# Substitutions in a minibinder against Halomonas formate dehydrogenase

Target, formate dehydrogenase from Halomonas (possibly a single domain): MLTNNDANLIRMTNQIATNLGGGRDEETAAAAVCRHLETFWARPMKQRLVANLALEGVEFSPLARRATTLLAAKLSEQQSITR

Starting minibinder: MSKAELKEILRKRAVRLVRRRAKRAGKVFSRAKAERLFDQFFDTLIGDVDDKEEIRDLFKSIVRSIHGLL

A model of the two together, with the target as the first chain:
């Protein structure tokens, strides 16, 4: 279910959010974090990260959770379009 | 091997790989920034992991993320 790798993906996302969140509003910061994940993370990593949104007890920071929610919507869109 | 020794080995490798990626992308490379970001990610992530395959996967992700944060 949840593995050490999944927990590490969440922690990494929290760190990225900390690095990108300074000096901007939360909406703009969440979009920047989402763009980073979308651009630089492999698709299986992104899919695993998003799967954790539904789980209780996982420790997304508020910004990381918002960014991962945006990512989930984008991945769902991509599956509908790419063919 | 101790965690400090592993961190130093991986730190040098990560900085080299990030520099190579930045050069290919035409980005400005900052060694100091790359080292700082590596230390942040390693201290949070790899320090708790003993499985070599997980370390390899996390290392690749760390390199990609440092490059993207430059």
């Amino acid at each position: 279910m949840l593995t050490n790798n999944d927990a590490n993906l969440i922690r990494m996302t929290n760190q990225i959010a900390t690095n990108l969140g300074g000096g901007r509003d939360e909406e703009t910061a969440a979009a920047a974090v989402c763009r980073h994940l979308e651009t630089f993370w492999a698709r299986p990593m992104k899919q695993r990260l998003v799967a954790n949104l539904a789980l209780e007890g996982v420790e997304f920071s508020p910004l990381a959770r918002r960014a991962t929610t945006l990512l989930a919507a984008k991945l769902s869109e991509q599956q509908s379009i790419t063919r | 091997m101790s965690k400090a020794e592993l961190k130093e080995i991986l730190r040098k490798r990560a900085v080299r790989l990030v520099r190579r990626r930045a050069k290919r992308a035409g980005k400005v490379f900052s060694r100091a920034k790359a080292e700082r970001l590596f230390d942040q990610f390693f201290d949070t992530l790899i320090g708790d992991v003993d499985d070599k395959e997980e370390i390899r996967d996390l290392f690749k992700s760390i390199v990609r993320s440092i490059h993207g944060l430059l």

Every structure and every change in binding described here was computed rather than measured.

## The binder's second and third helices

Trial 1 changed S to Y at position 65, in helix 3 of the binder. The starting design could not be placed reliably on the target, so its contacts were unknown. The variant was predicted to be less able to bind. It too lacked a dependable placement, leaving no contacts to explain the loss.

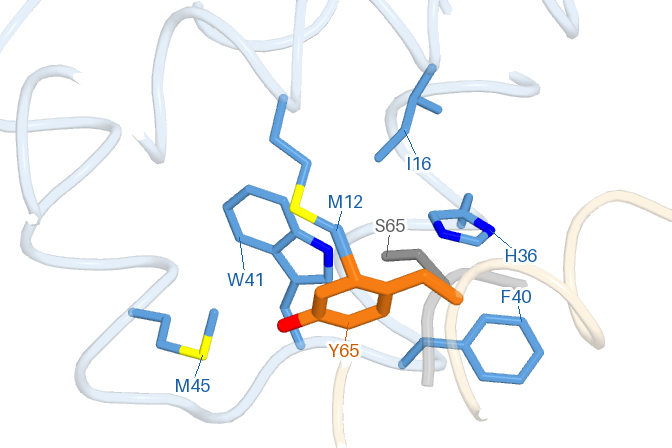
S (gray) to Y (orange) at position 65, with target residues including M12, I16 and W41 in blue. Dashes in these pictures mark polar contacts in a single prediction; the text counts only contacts that most of the models share.

Trial 2 changed the same serine, S to L at position 65. This made for a worse predicted binder. Its placement remained uncertain, although the two trials together suggested limited room for large side chains here.

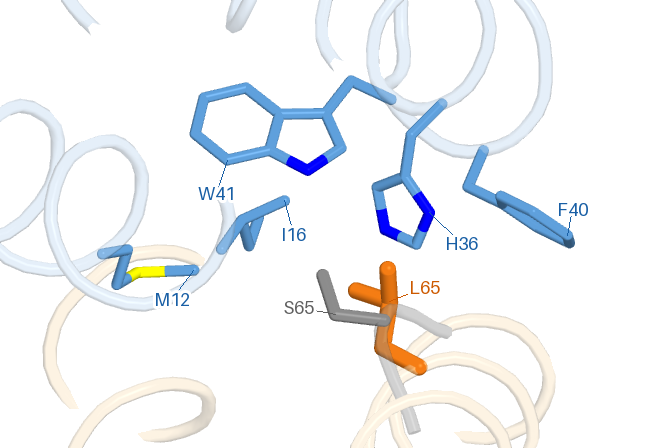
S to L at position 65, with target M12, I16 and W41.

Trial 3 changed Q to S at position 40, shortening a helix 2 side chain whose partners were unknown. The target was expected to be engaged about as well as by the starting design. No clear binding arrangement emerged, and the glutamine stayed.

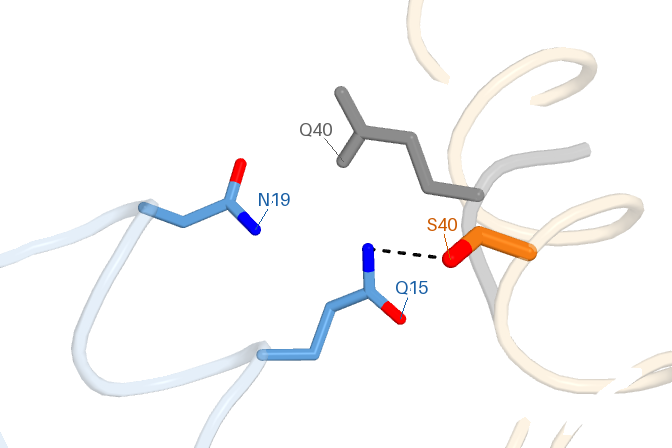
Q to S at position 40, with target Q15 and N19.

Trial 4 changed L to N at position 58, in helix 3, again with no known contacts to disturb. Predicted affinity stayed about the same. The asparagine grazed target N5, apparently to little effect, and was not kept.

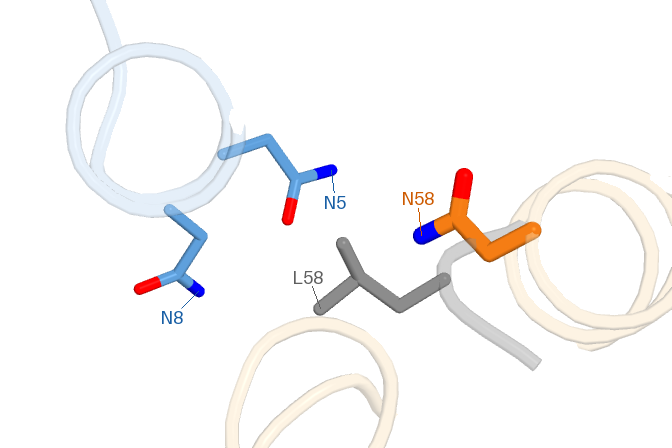
L to N at position 58, with target N5 and N8.

Trial 5 changed E to D at position 54, another helix 3 residue with undefined partners. The variant was predicted to be far better able to bind, and became the best design so far. The aspartate, equally charged but one methylene shorter, only brushed target N5, which did not explain so large a gain.

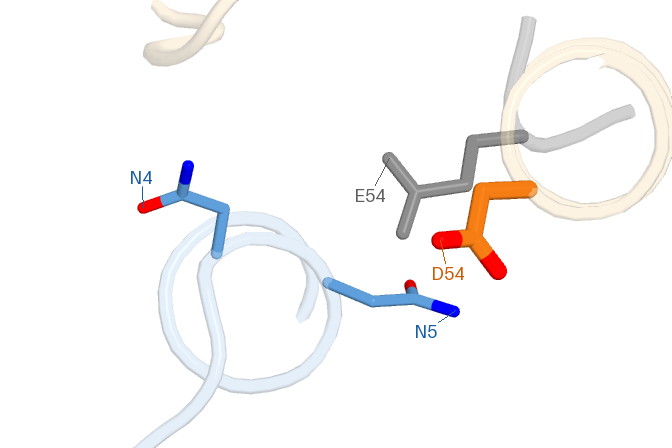
E to D at position 54, with target N4 and N5.

## Along the target from N4 to L20

Trial 6 combined G to S at position 47 with L to I at position 69. The loop glycine had grazed target N4, while the helix 3 leucine had rested against target I16, N19, L20 and H36. The pair made for a worse predicted binder and was dropped. The serine found no stable partner, the isoleucine kept only N19, and target Q15 passed from binder T44 to binder Q40. Either reduced loop flexibility or poorer hydrophobic packing could have been responsible.

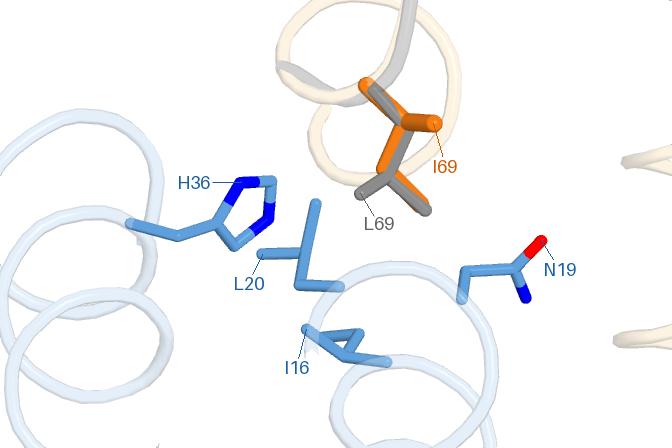
L to I at position 69, with target I16, N19, L20 and H36.

Trial 7 changed F to D at position 41, in helix 2, where the ring had lain against target M12, Q15 and I16. With aspartate in place, modelled engagement was far worse than for the best design so far. The binder no longer had a reliable placement, probably because a small, charged group could not replace the ring on a largely nonpolar patch.

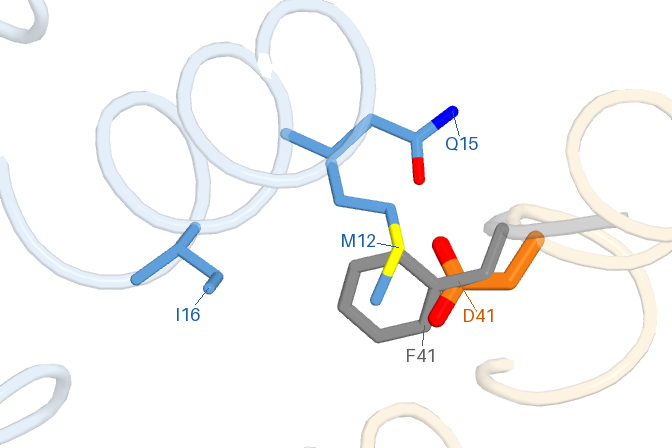
F to D at position 41, with target M12, Q15 and I16.

Trial 8 paired S to V at position 61 with L to I at position 69, both in helix 3. The serine had touched target M12 and M45, and the leucine target I16, N19, L20 and H36. Predicted affinity stayed about level, and neither substitution was kept. The valine retained M45 and the isoleucine N19 and L20, while hydrogen bonds rearranged along binder helix 2 and the following loop. The substitutions may have been individually neutral or may have offset each other.

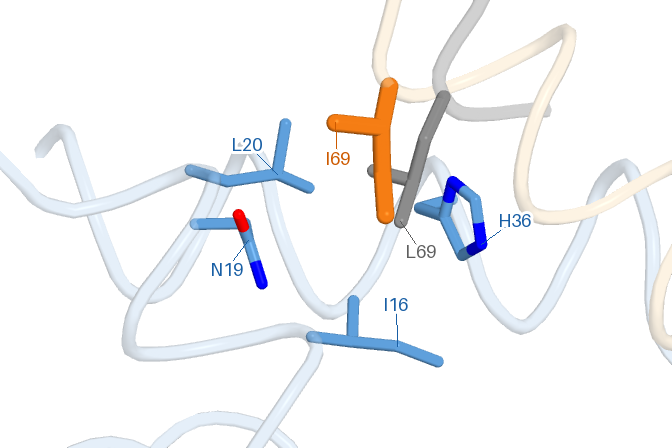
L to I at position 69, with target I16, N19, L20 and H36.

## The target's aromatic patch and the binder's loop

Trial 9 changed H to F at position 67, where helix 3 met target F40. The variant was predicted to be better able to bind and was carried forward. The new ring had the same partner, suggesting that a less polar side chain, cheaper to remove from water, suited this aromatic surface.

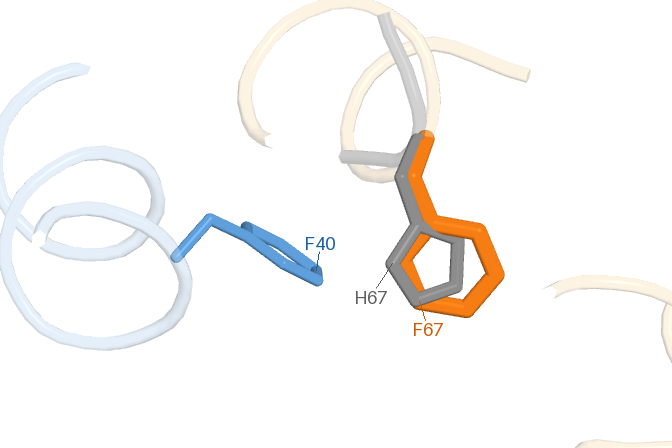
H to F at position 67, with target F40.

Trial 10 combined T to W at position 44 with L to T at position 45, where helix 2 entered the loop. The original threonine had touched target R11 and Q15, with a backbone hydrogen bond to R11, and the leucine had touched target N8. The pair made for a far worse predicted binder. The tryptophan merely skimmed N8, R11 and Q15, although the new threonine kept N8. Binder I46 also lost its backbone hydrogen bond to N8 and its contact with R11, so the substitutions together probably unseated this segment.

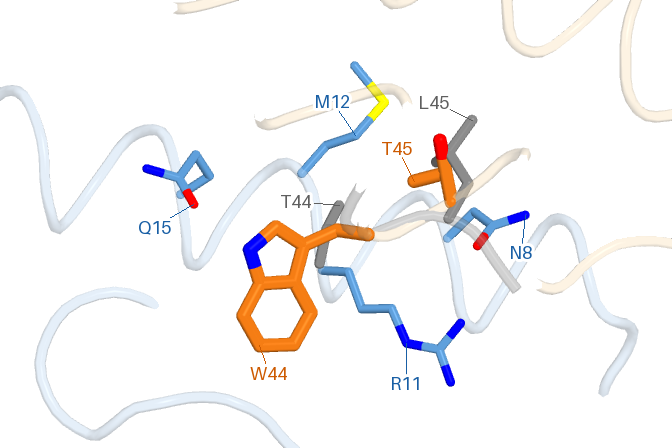
T to W at position 44 and L to T at position 45, with target N8, R11 and Q15.

Trial 11 changed S to N at position 61, beside target M12 and M45. With asparagine in place, the target was expected to be engaged better than by the best design so far, and the substitution was kept. Asparagine preserved both contacts and reached target W41, perhaps filling the space more fully while remaining compact and polar.

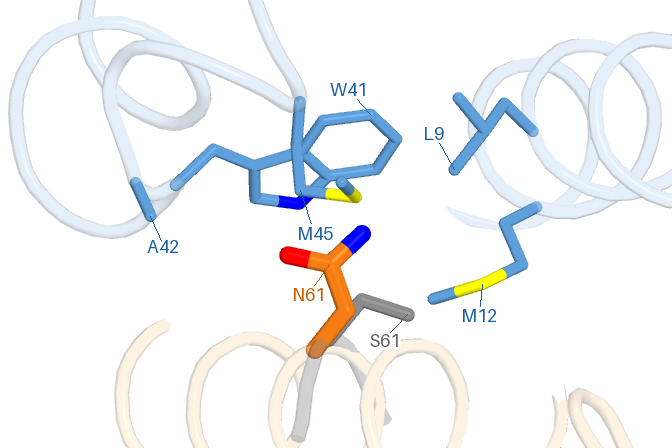
S to N at position 61, with target M12, W41 and M45.

## Around target N5, N8 and M12

Trial 12 combined K to R at position 3 with D to S at position 54. The helix 1 lysine had no lasting target contact, and the aspartate had grazed target N5. Predicted affinity went up, and both substitutions were carried forward. The arginine likewise had no steady partner, whereas the serine formed a hydrogen bond to N5. Neither substitution was tested alone, so the gain could not be assigned to that bond.

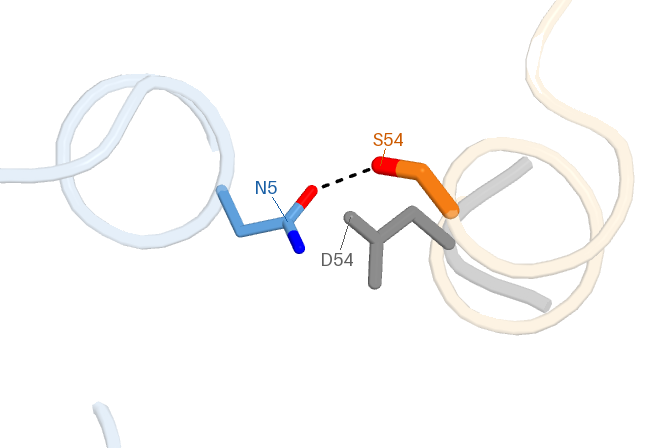
D to S at position 54, with target N5.

Trial 13 changed L to K at position 58, where the leucine had leaned on target N8. The variant was predicted to be less able to bind. The lysine held no stable contact, and binder Q40, T44 and I46 lost their hydrogen bonds to target N19, R11 and N8, respectively, with T44 bonding to N8 instead. Losing the leucine's packing may have let the binder shift.

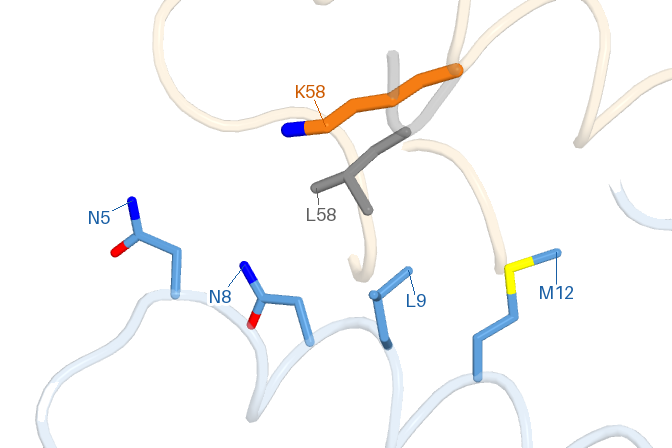
L to K at position 58, with target N5, N8, L9 and M12.

Trial 14 changed N to M at position 61, among target M12, W41 and M45. This made for a far worse predicted binder. Methionine kept those neighbours and added target L9, yet the same hydrogen bonds were lost as in trial 13, and binder T44 bonded to target N8 and Q15 instead. The longer side chain probably gained local packing at the expense of the wider fit.

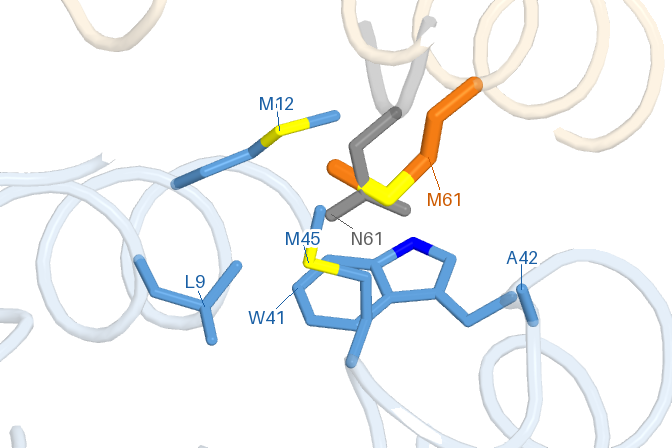
N to M at position 61, with target L9, M12, W41 and M45.

Trial 15 changed F to Y at position 41, adding a hydroxyl to the ring that touched target M12, Q15 and I16. With tyrosine in place, modelled engagement was far worse than for the best design so far. Both the ring and binder N61 lost contact with target M12, suggesting that the site accommodated the hydroxyl's bulk or polarity poorly.

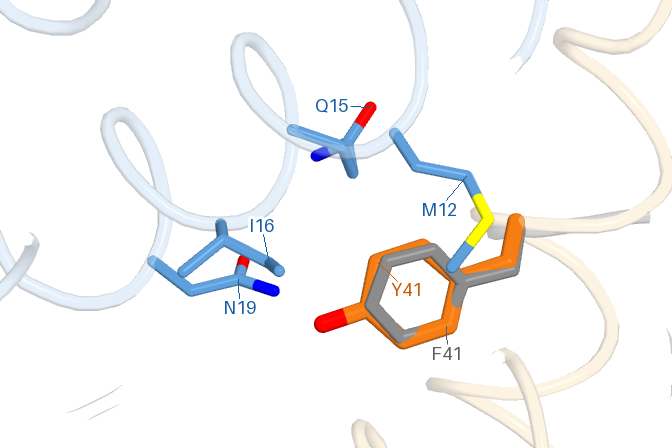
F to Y at position 41, with target M12, Q15 and I16.

## The binder's first and third helices

Trial 16 changed R to E at position 13, reversing the charge of a helix 1 residue with no steady target partner. Predicted affinity stayed about the same, and the arginine was retained. The glutamate also stayed clear of the target. The hydrogen bond from binder S54 to target N5 disappeared, hinting that it contributed little.

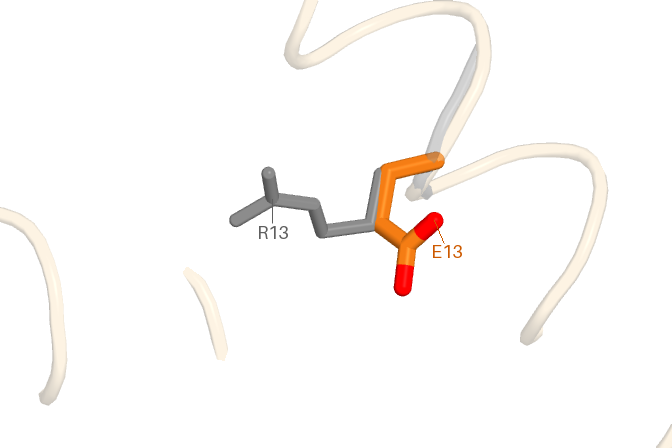
R to E at position 13, with no target residue near enough to be drawn.

Trial 17 changed S to L at position 54, replacing the serine that hydrogen-bonded to target N5. The variant was predicted to be about as able to bind and was not adopted. The leucine made no lasting contact, and target Q15 exchanged binder T44 for binder Q40. The bond to N5 again appeared dispensable.

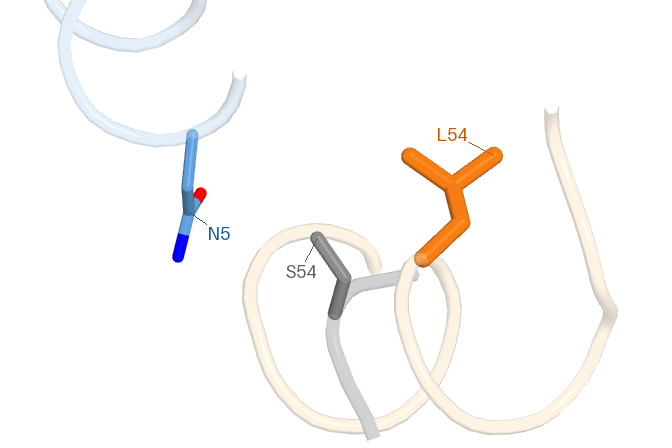
S to L at position 54, with target N5.

Trial 18 changed G to W at position 68, where helix 3 lightly touched target H36 and F40. This made for a far worse predicted binder. The variant could not be positioned reliably, plausibly because the indole obstructed a close approach that glycine had allowed.

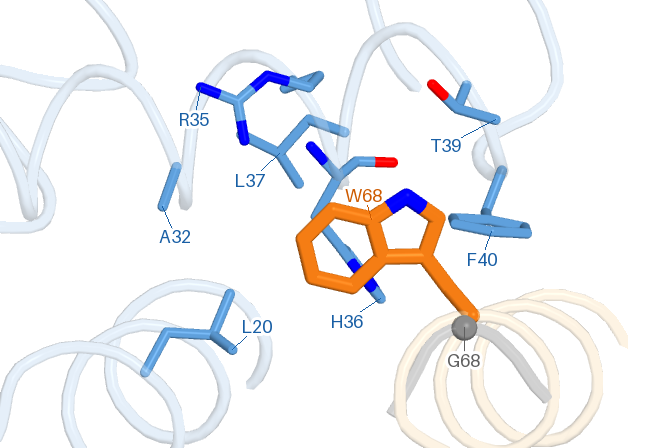
G to W at position 68, overlaid on the earlier design's pose, with target residues including H36 and F40.

Trial 19 combined N to V at position 61 with S to T at position 65. The asparagine had touched target M12, W41 and M45, and the serine had hydrogen-bonded to W41. With both in place, the target was expected to be engaged far worse than by the best design so far. The valine kept only M45, while the threonine preserved the hydrogen bond and reached target M12 and I16. Binder F41 lost I16, and binder Q40 and T44 lost their hydrogen bonds to target N19 and R11. Either beta-branched side chain, or both, may have disturbed the fit.

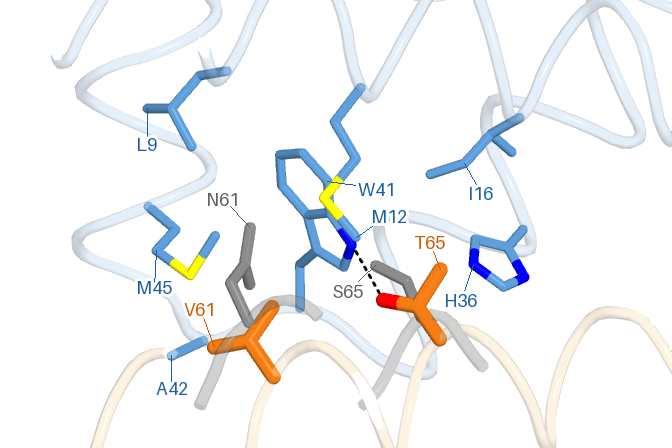
N to V at position 61 and S to T at position 65, with target M12, I16, W41 and M45.

## The interface as a whole

The best design overall came from trial 12. It carried K to R at position 3, E to S at position 54 (by way of D), S to N at position 61 and H to F at position 67. It had a confidently modelled interface and was predicted to bind far better than the starting design.

Final sequence: MSRAELKEILRKRAVRLVRRRAKRAGKVFSRAKAERLFDQFFDTLIGDVDDKESIRDLFKNIVRSIFGLL

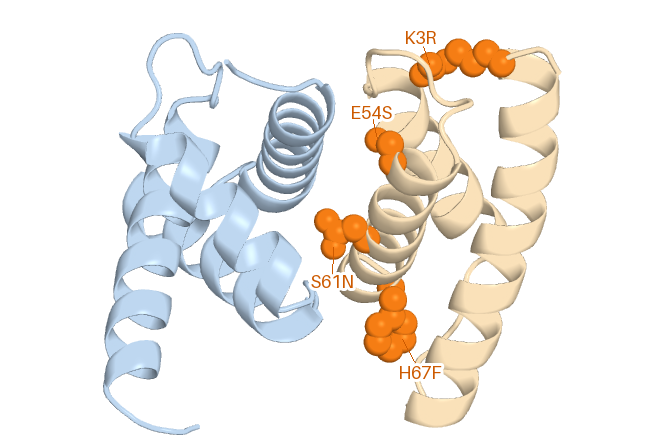
The final complex, with the target pale blue, the binder pale orange and side chains that differ from the start as orange spheres.

The predictions favored nonpolar binder side chains against the target's hydrophobic patches: phenylalanine at position 41 by target M12 and I16, and phenylalanine at 67 on target F40. Leucine at 69 covered target N19, L20 and H36, although its contribution was never isolated. Near target W41, compact polar residues were preferred, with asparagine at 61 and a hydrogen-bonding serine at 65.

Around this core, binder R64 hydrogen-bonded to the backbone of target F40, binder L58 rested on target N8, and binder Q40, T44 and I46 hydrogen-bonded to target N19, R11 and N8. Position 54 accepted serine or leucine about equally, whereas the original glutamate was disfavored.

The predictions argued against aspartate or tyrosine at binder position 41, lysine at 58, methionine at 61, large side chains at 65 or 68, and the tryptophan and threonine pair at 44 and 45. They favored side chains that fitted the available space over ones that simply touched more of the target.